User: Here is the target, the phage transcriptional regulator AlpA from Ktedonobacter, possibly just one domain of it: MSRTNRKVVTQEQPSVSYLTAPQVAAKLGLSRSQIYAMVAERSIPHYKIGGSIRFNPIEIDAWLSESQVPVAQ
And here is the starting nanobody: QVQLQESGGGLVQAGGSLRLSCKASGIILSDYKTTWYRQAPGKERELVALIFSDGDTFTVDSVKGRFTISRDNVQNTVYLEMNNLKPEDTAVYYCNANREDSEEAYWGQGTQVTVSS

Co-folded model of the target and the binder:
Amino acid sequence: MSRTNRKVVTQEQPSVSYLTAPQVAAKLGLSRSQIYAMVAERSIPHYKIGGSIRFNPIEIDAWLSESQVPVAQ
Amino acid sequence: QVQLQESGGGLVQAGGSLRLSCKASGIILSDYKTTWYRQAPGKERELVALIFSDGDTFTVDSVKGRFTISRDNVQNTVYLEMNNLKPEDTAVYYCNANREDSEEAYWGQGTQVTVSS
Repeated sequence: MSRTNRKVVTQEQPSVSYLTAPQVAAKLGLSRSQIYAMVAERSIPHYKIGGSIRFNPIEIDAWLSESQVPVAQ
Repeated sequence: QVQLQESGGGLVQAGGSLRLSCKASGIILSDYKTTWYRQAPGKERELVALIFSDGDTFTVDSVKGRFTISRDNVQNTVYLEMNNLKPEDTAVYYCNANREDSEEAYWGQGTQVTVSS
């Protein structure tokens, strides 16, 4: 039956609803390496789906709000 | 049929070196992002290093300067060169090939690395 290799088969997700690491990098103006660094540090919200990493854009926007450095007054 | 086969693991003393290999059949690794993960007993699987299809690489800070990922397109193999090994590097190391533009992903069965003090 299952080998150690397969495509993700059990969860249908719209490609428009969730972002890939390159798409998050483009959205934030960062490199792919920076995104994977934050995934490894668990400092960016993400999901592990089979062999892929995906990002909920709503959660990314909320996370950005928490990361804001306010303007000095 | 796609298969990723890891090799090169084993027992080594602290300060030693190993080179892991991930040889692929059924796919061309230069079309994929190839990632080394590791999992120690009782811990979650964690990313160690990856190489993108275009050859750019990323390595986590805890092994930066000690581990190097590379790809040989002729042999269709990705390597993890591990130097100055420490007991905390002890784990099963897994190779993963994933297309950045899809959910297509493949896993090897893992190779054990044990670093004795």
Where do they meet?

Advisor: Counting residues sequentially along each chain, the nanobody sits on a target helix containing Arg32, Ser33, Tyr36 and Ala37, and on the neighboring strands and loop from Lys48 to Arg54. In CDR2, binder Leu50, Phe52 and Phe58 rest against target Tyr36, while binder Asp54 and Asp56 form salt bridges with target Arg32. In CDR3, binder Glu100 lies against target Pro22, and binder Asn98 hydrogen-bonds to target Ser52. All of this is computed, the structures and the binding verdicts alike; no laboratory affinity measurement supports them.

User: Take F52R/E103D/Y106W. Phe52 is in CDR2, the other two in CDR3. What happens?

Advisor: The candidate is predicted to bind much worse, so the template stays as it is. Phe52 was lying against target Arg32 and Tyr36, and Glu103 against target Val8; Tyr106 had no steady contact. The model finds no trustworthy placement for the replacements. One likely problem is Arg52, which brings a positive charge towards target Arg32, but the three mutations aren't separated.

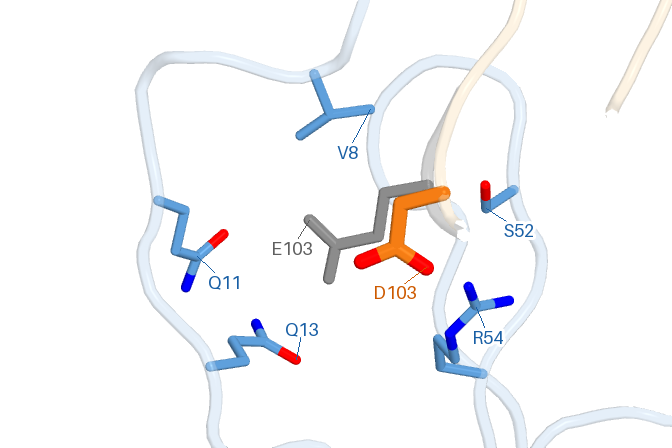
E103D, with the old side chain in gray, the new one in orange and target residues, including Val8 and Arg54, in blue. Throughout, dashed lines are the polar contacts of just the one model drawn; the text counts only contacts that most of the models share.

User: What about D56T/N96H, one mutation in CDR2 and one in CDR3?

Advisor: Predicted binding is strongly reduced, and the template is kept. Asp56 had a salt bridge with target Arg32, whereas Asn96 had only slight contact with target Gly51. Threonine carries no charge to pair with that arginine, which may be part of the trouble. The new interface isn't modelled with confidence, so the share due to His96 is unknown.

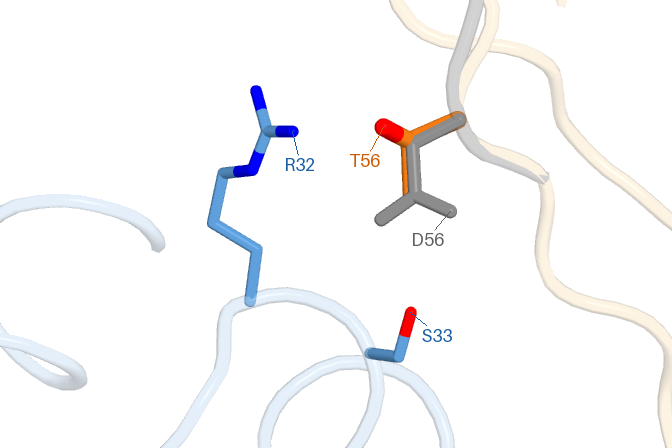
D56T near target Arg32 and Ser33, laid onto the earlier design's pose.

User: Next is K33M/E103W. Lys33 is in CDR1, against target Tyr36, and Glu103 is in CDR3, against target Val8.

Advisor: This candidate is predicted to bind better and becomes the template. Met33 stays on target Tyr36, now without a charge. Trp103 moves to new partners, lying against target Ile49, Ser52 and Arg54. Binder Asn96 also gains a hydrogen bond to the backbone of target Gly51, while Asn98 loses its bond to target Ser52. The broad aromatic surface of Trp103 probably helps, though Met33 arrives with it and may contribute.

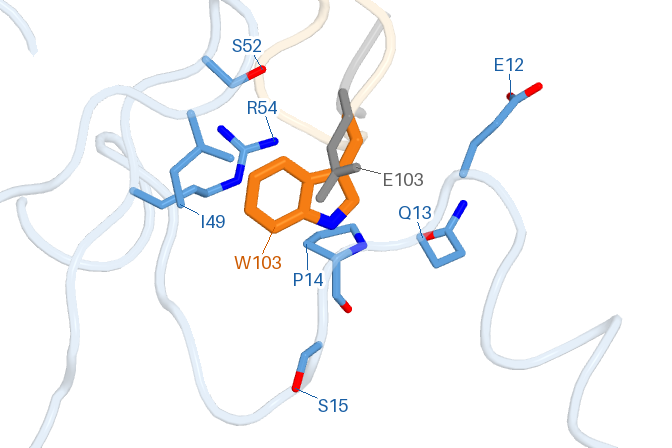
E103W beside target Ile49, Ser52 and Arg54.

User: On that template, try F52I/D101E. Asp101, in CDR3, has no steady contact with the target.

Advisor: Predicted binding is unchanged, and the mutations aren't carried forward. Ile52 still covers target Arg32 and Tyr36 and adds Ser33. Glu101 picks up several contacts: hydrogen bonds to target Tyr36 and the backbone of target Ala21, a backbone-to-backbone bond with target Ile53, and packing against target Pro22. The binder also sits differently, so these gains may be offset elsewhere.

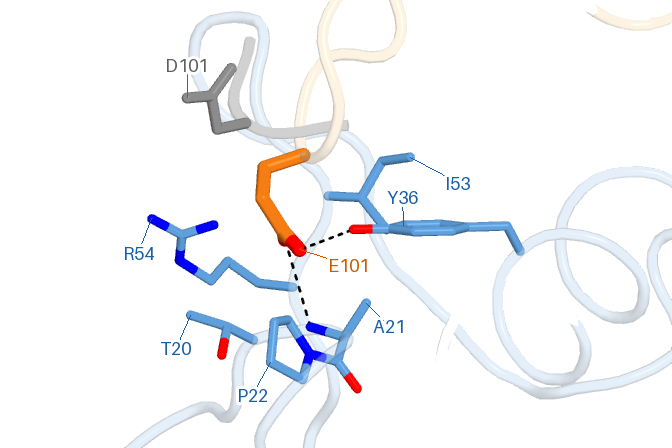
D101E near target Ala21, Pro22, Tyr36 and Ile53, with the old binder laid onto the new pose.

User: Now the same pair with one addition, F52I/F58V/D101E. Phe58 is in CDR2, against target Tyr36 and Ala37.

Advisor: With all three, the candidate is more likely to bind, by the model, and it becomes the template. Val58 keeps the contacts with target Tyr36 and Ala37, and Ile52 those with target Arg32 and Tyr36. Glu101 now has only slight contact with target Thr20 and Arg54. Around them, binder Ser53 gains a hydrogen bond to target Arg32, Val60 reaches target Ala40, and Asp56 trades its salt bridge with target Arg32 for contact with target Ser33. Since the pair without F58V brought no gain, the improvement points to Val58 in this setting; its smaller size may let the loop settle closer.

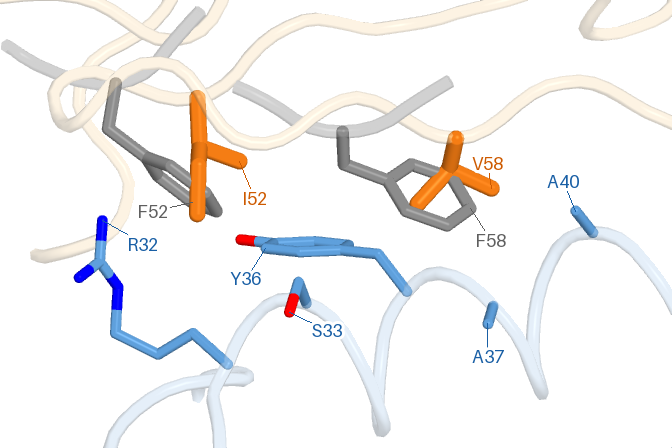
F52I and F58V against target Arg32, Tyr36 and Ala37.

User: How does the new template take D54Y/E100N/E101Q, which replaces three acids, one in CDR2 and two in CDR3?

Advisor: Badly: it is much less likely to bind, by the model, and the template stands. Asp54 had a salt bridge with target Arg32. Glu100 had another, plus a hydrogen bond to target Tyr36 and contact with target Pro22. None of the replacements is charged, so the likely cost is lost attraction to target Arg32. The modelled interface is too uncertain to divide the blame.

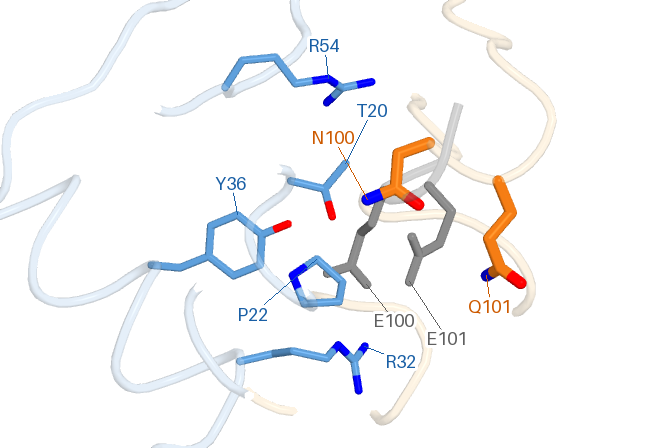
E100N and E101Q near target Pro22, Arg32 and Tyr36, laid onto the earlier design's pose.

User: And N96Y/E100D, both in CDR3? This time position 100 stays acidic.

Advisor: Predicted binding is about the same, so the template isn't replaced. Asp100 keeps every contact Glu100 had: the salt bridge with target Arg32, the hydrogen bond to target Tyr36 and the packing on target Pro22. Tyr96 adds contacts with target Gly51 and Ser52, but binder Asp54 loses its salt bridge with target Arg32. Gains and losses seem to balance.

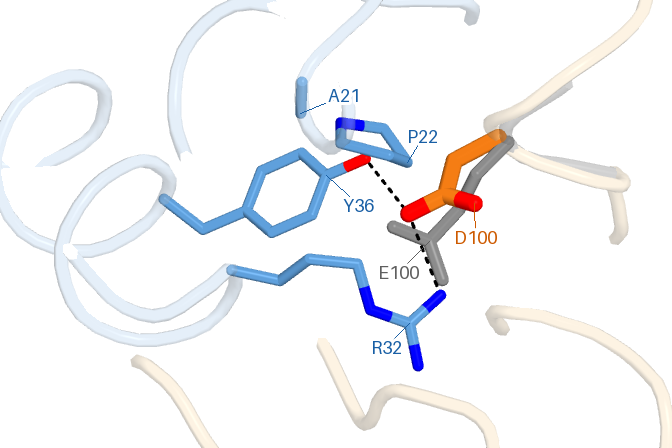
E100D beside target Pro22, Arg32 and Tyr36.

User: Consider V58Y/E101D/W103E, with one mutation in CDR2 and two in CDR3.

Advisor: The model predicts much worse binding, and the template remains. Glu103 gives up Trp103's contacts with target Ile49, Ser52 and Arg54 and bonds to target Gly51 instead. Asp101 does gain a salt bridge with target Arg54. Tyr58 leaves target Tyr36 for target Ser33, Gln34 and Ala37, and the whole binder shifts. Losing the large aromatic surface at 103 is a plausible cause, but Tyr58 could be one too.

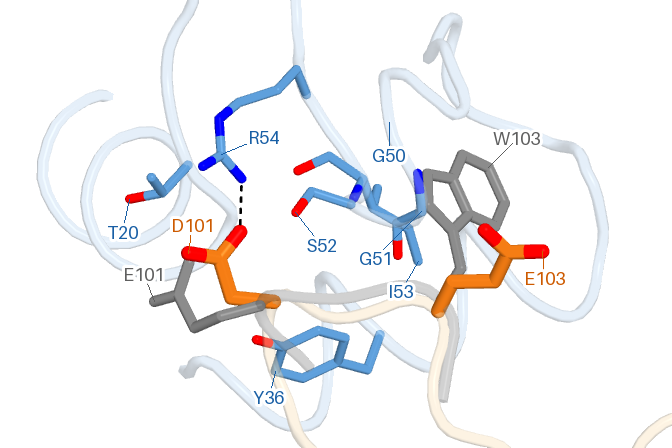
W103E and E101D near target Gly51, Ser52 and Arg54, with the old binder laid onto the new pose.

User: L50W/N96Y puts a larger ring in CDR2, where Leu50 rests against target Tyr36, and brings back Tyr96.

Advisor: It is predicted to bind worse, so Leu50 and Asn96 stay. Trp50 keeps target Tyr36 and adds target Val39, and Tyr96 again bonds with target Gly51 and Ser52. The contacts therefore don't explain the loss. Tyr96 was tolerated alongside Asp100, so suspicion falls on the bulk of Trp50, without proof.

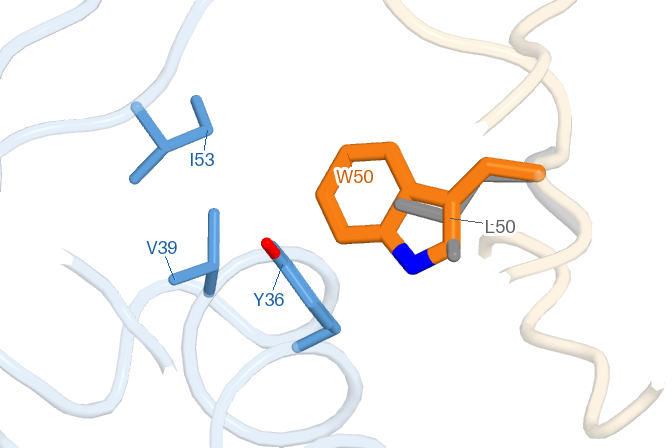
L50W beside target Tyr36 and Val39.

User: What if three CDR3 residues change together, as in N96T/N98S/W103Q?

Advisor: That candidate is expected to bind far less well, and the template is retained. Trp103 had been lying against target Ile49, Ser52 and Arg54; Gln103 has just a light touch on target Gly51. Thr96 and Ser98 have no steady contact, where the two asparagines had slight ones, and binder Trp107 comes away from target Gly51. Glutamine lacks tryptophan's aromatic surface, which probably matters most, though the mutations come as a set.

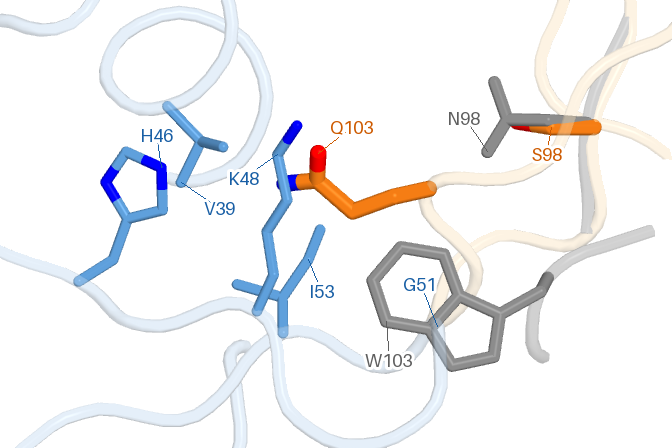
W103Q and N98S near target Lys48, Gly51 and Ile53, with the old binder laid onto the new pose.

User: E100S/E101Q removes both neighboring acids in CDR3. Does the template tolerate that?

Advisor: No, predicted binding is sharply reduced and both glutamates stay. Glu100 links to target Arg32 and Tyr36, while Glu101 has only slight contacts with target Thr20 and Arg54. Neither replacement carries a charge, so the salt bridge with target Arg32 has no substitute at 100. The candidate's own contacts can't be read reliably.

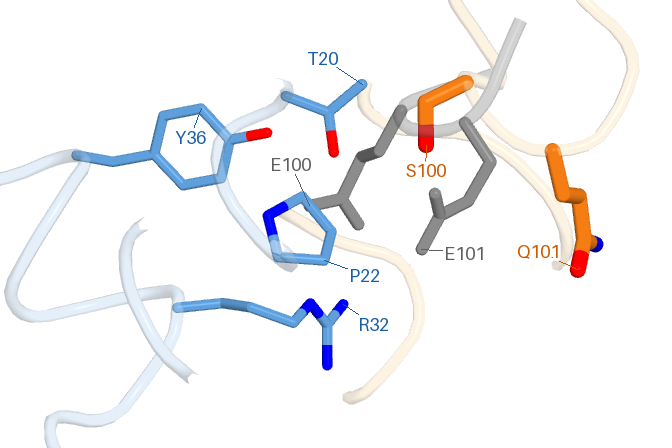
E100S and E101Q near target Thr20, Pro22, Arg32 and Tyr36, laid onto the earlier design's pose.

User: I52L/A105G looks mild: one aliphatic swap in CDR2 and one lost methyl in CDR3.

Advisor: Even so, the candidate is predicted to bind much worse, and the template holds. Leu52 still covers target Arg32 and Tyr36 and adds Ser33, while Gly105 drops Ala105's slight contact with target Gly50. The binder shifts: Ser53 loses its hydrogen bond to target Arg32, Val58 leaves target Tyr36, and Val60 leaves target Ala40. Which mutation sets this off isn't clear.

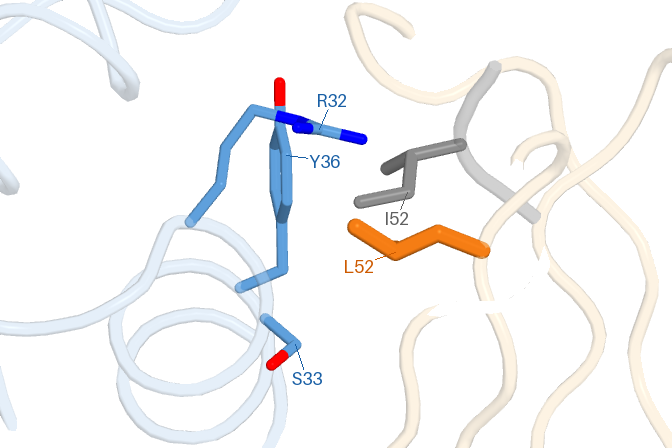
I52L against target Arg32, Ser33 and Tyr36.

User: Then D56R/V58Y/E101Y, with two mutations in CDR2 and one in CDR3?

Advisor: Much worse predicted binding again, with no change to the template. Asp56 hydrogen-bonds to target Ser33, and Val58 rests against target Tyr36 and Ala37. Arg56 reverses the charge close to target Arg32, so repulsion is a reasonable suspicion. The model gives no dependable placement for any of the three new side chains.

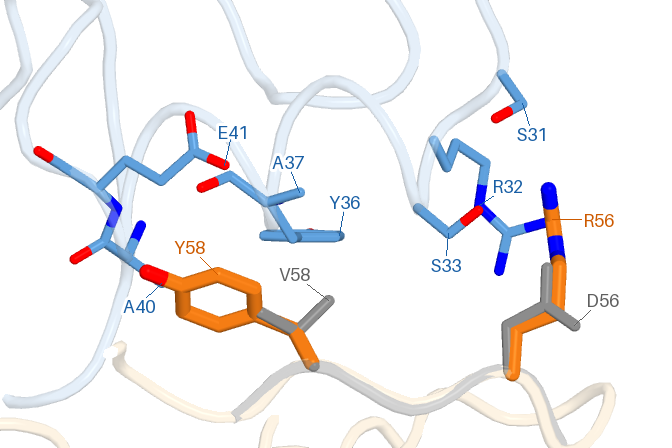
V58Y and D56R near target Arg32, Ser33, Tyr36 and Ala37, laid onto the earlier design's pose.

User: D56E/N98K/E100N keeps an acid at 56 in CDR2 but changes the charge at two CDR3 positions.

Advisor: It is far less likely to bind, by the model, and isn't adopted. Asn100 can't replace Glu100's salt bridge with target Arg32, a likely weakness given that the acidic Asp100 was tolerated. Glu56 and Lys98 may also do harm: Asp56 was bonded to target Ser33, and Asn98 lightly touched target Gly51 and Ser52. The new pose is too unsure to tell.

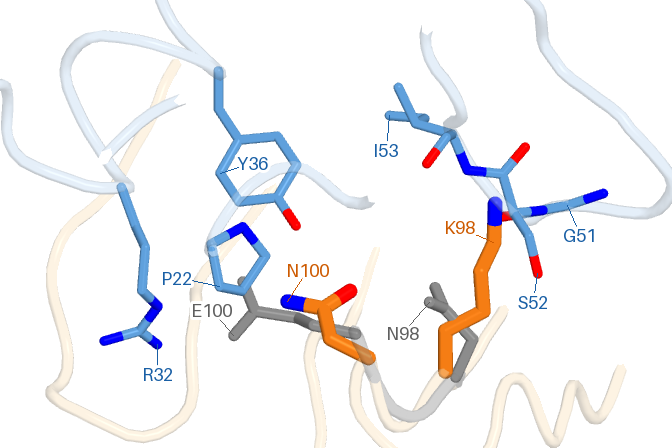
E100N and N98K near target Pro22, Arg32, Gly51 and Ser52, laid onto the earlier design's pose.

User: What about I52K/D54E, both in CDR2 and both facing target Arg32?

Advisor: Predicted binding falls steeply, and Ile52 and Asp54 are kept. Ile52 offers a greasy surface to target Arg32 and Tyr36; Lys52 brings a positive charge to the same place, probably repelling the arginine. Glu54 keeps Asp54's negative charge, yet that doesn't rescue the pair. No reliable contacts are modelled for either.

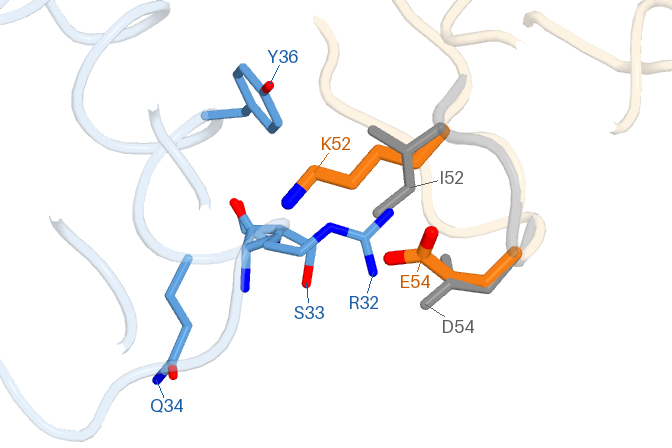
I52K and D54E near target Arg32, Ser33 and Tyr36, laid onto the earlier design's pose.

User: And D56V/E100M, which trades an acid for a hydrophobic side chain in both CDR2 and CDR3?

Advisor: The candidate is predicted to bind much worse, leaving the template in place. Asp56 loses its hydrogen bond to target Ser33, and Glu100 its salt bridge with target Arg32 and bond to target Tyr36. Valine and methionine can't make such polar links, a probable reason for the drop. The two effects can't be separated here.

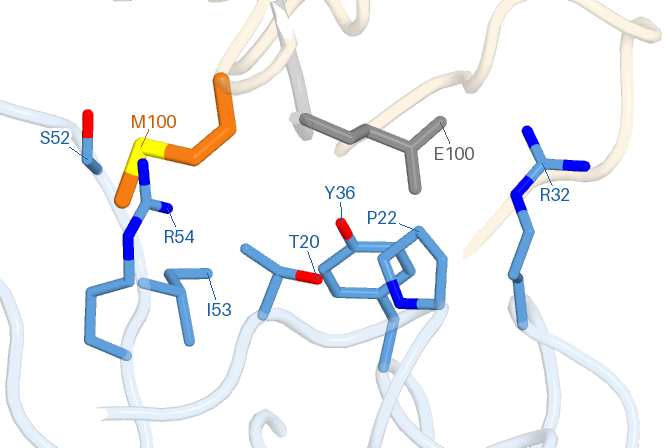
E100M near target Pro22, Arg32 and Tyr36, laid onto the earlier design's pose.

User: D54Q/A105P: can a neutral glutamine in CDR2 stand in for Asp54, with proline in CDR3?

Advisor: Not in this combination; it is predicted to bind much worse, and the template stays. Gln54 still hydrogen-bonds to target Arg32 but, being neutral, can't form the salt bridge. Pro105 has no steady contact. The binder shifts, with Ile52 leaving target Tyr36 and Ser53 losing its bond to target Arg32. Either mutation could be responsible.

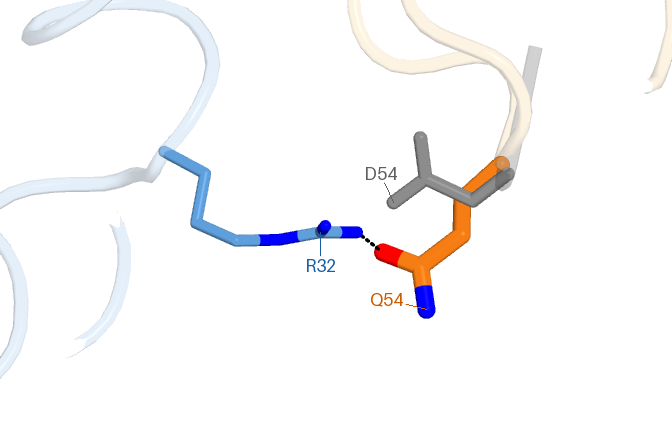
D54Q beside target Arg32.

User: Now L50Y/D54M/N98E, with two mutations in CDR2 and one in CDR3.

Advisor: By the model, binding is much less likely, and nothing is carried forward. Leu50 was resting against target Tyr36, Asp54 was paired with target Arg32, and Asn98 lightly touched target Gly51 and Ser52. Met54 has no charge for that arginine, a likely part of the loss. With no confident placement, the roles of Tyr50 and Glu98 stay open.

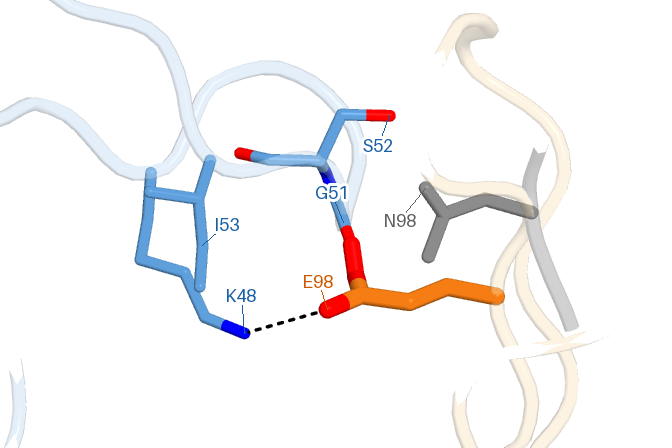
N98E near target Lys48, Gly51, Ser52 and Ile53.

User: And D56W/S102N/A105L, one in CDR2 and two in CDR3?

Advisor: Predicted binding is again much reduced, and the template is unchanged. The contacts don't explain why. Trp56 still rests against target Ser33, though without Asp56's hydrogen bond; Asn102 keeps the backbone bond to target Arg54; and Leu105 even adds contact with target Gly50 and Gly51. More contact doesn't mean better predicted binding here.

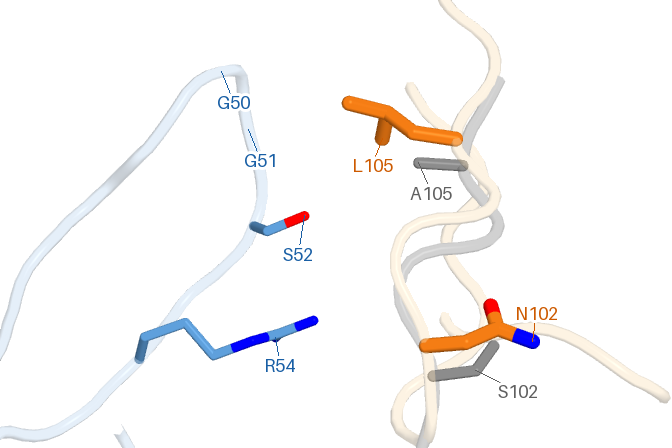
A105L and S102N near target Gly50, Gly51 and Arg54.

User: So which design stands at the end?

Advisor: The template that arose from F52I/F58V/D101E, which also carries K33M/E103W. It is predicted to bind much better than the starting nanobody, with moderate confidence in its modelled interface. Its sequence is: QVQLQESGGGLVQAGGSLRLSCKASGIILSDYMTTWYRQAPGKERELVALIISDGDTVTVDSVKGRFTISRDNVQNTVYLEMNNLKPEDTAVYYCNANREESWEAYWGQGTQVTVSS

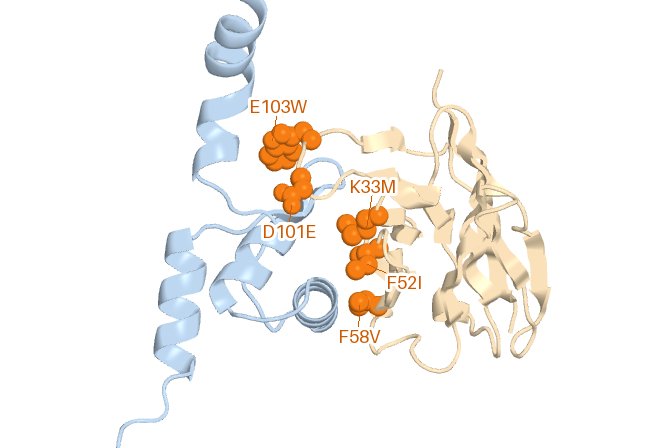
The whole final complex, with the target in pale blue, the binder in pale orange and the side chains that differ from the start as orange spheres.

User: What does this target want from a binder, then?

Advisor: The predictions favor acids facing target Arg32. At 100, Glu or Asp serves, while Asn, Ser and Met all appear in failed candidates. At 54, Asp is the safe choice: Tyr, Gln, Met and even Glu sit in losing combinations. Asp56 also looks worth keeping, since every replacement tried there fails, though always with company.

Against target Tyr36 and its helix, they favor modest, uncharged side chains: Leu50, Ile52, Val58 and perhaps Met33. Val58 has the clearest support. Avoid Arg or Lys at 52, and be wary of larger rings at 50 and 58.

Over the target's strands, Trp103 is favored for its contacts with Ile49, Ser52 and Arg54; Glu and Gln there accompany large losses. Ala105 is best left alone, as Gly, Pro and Leu all occur in poor candidates, for reasons the contacts don't settle. Position 96 tolerates Tyr in one pairing but gains nothing from it.

Most of these mutations were tested in groups, so treat the advice on single positions as provisional.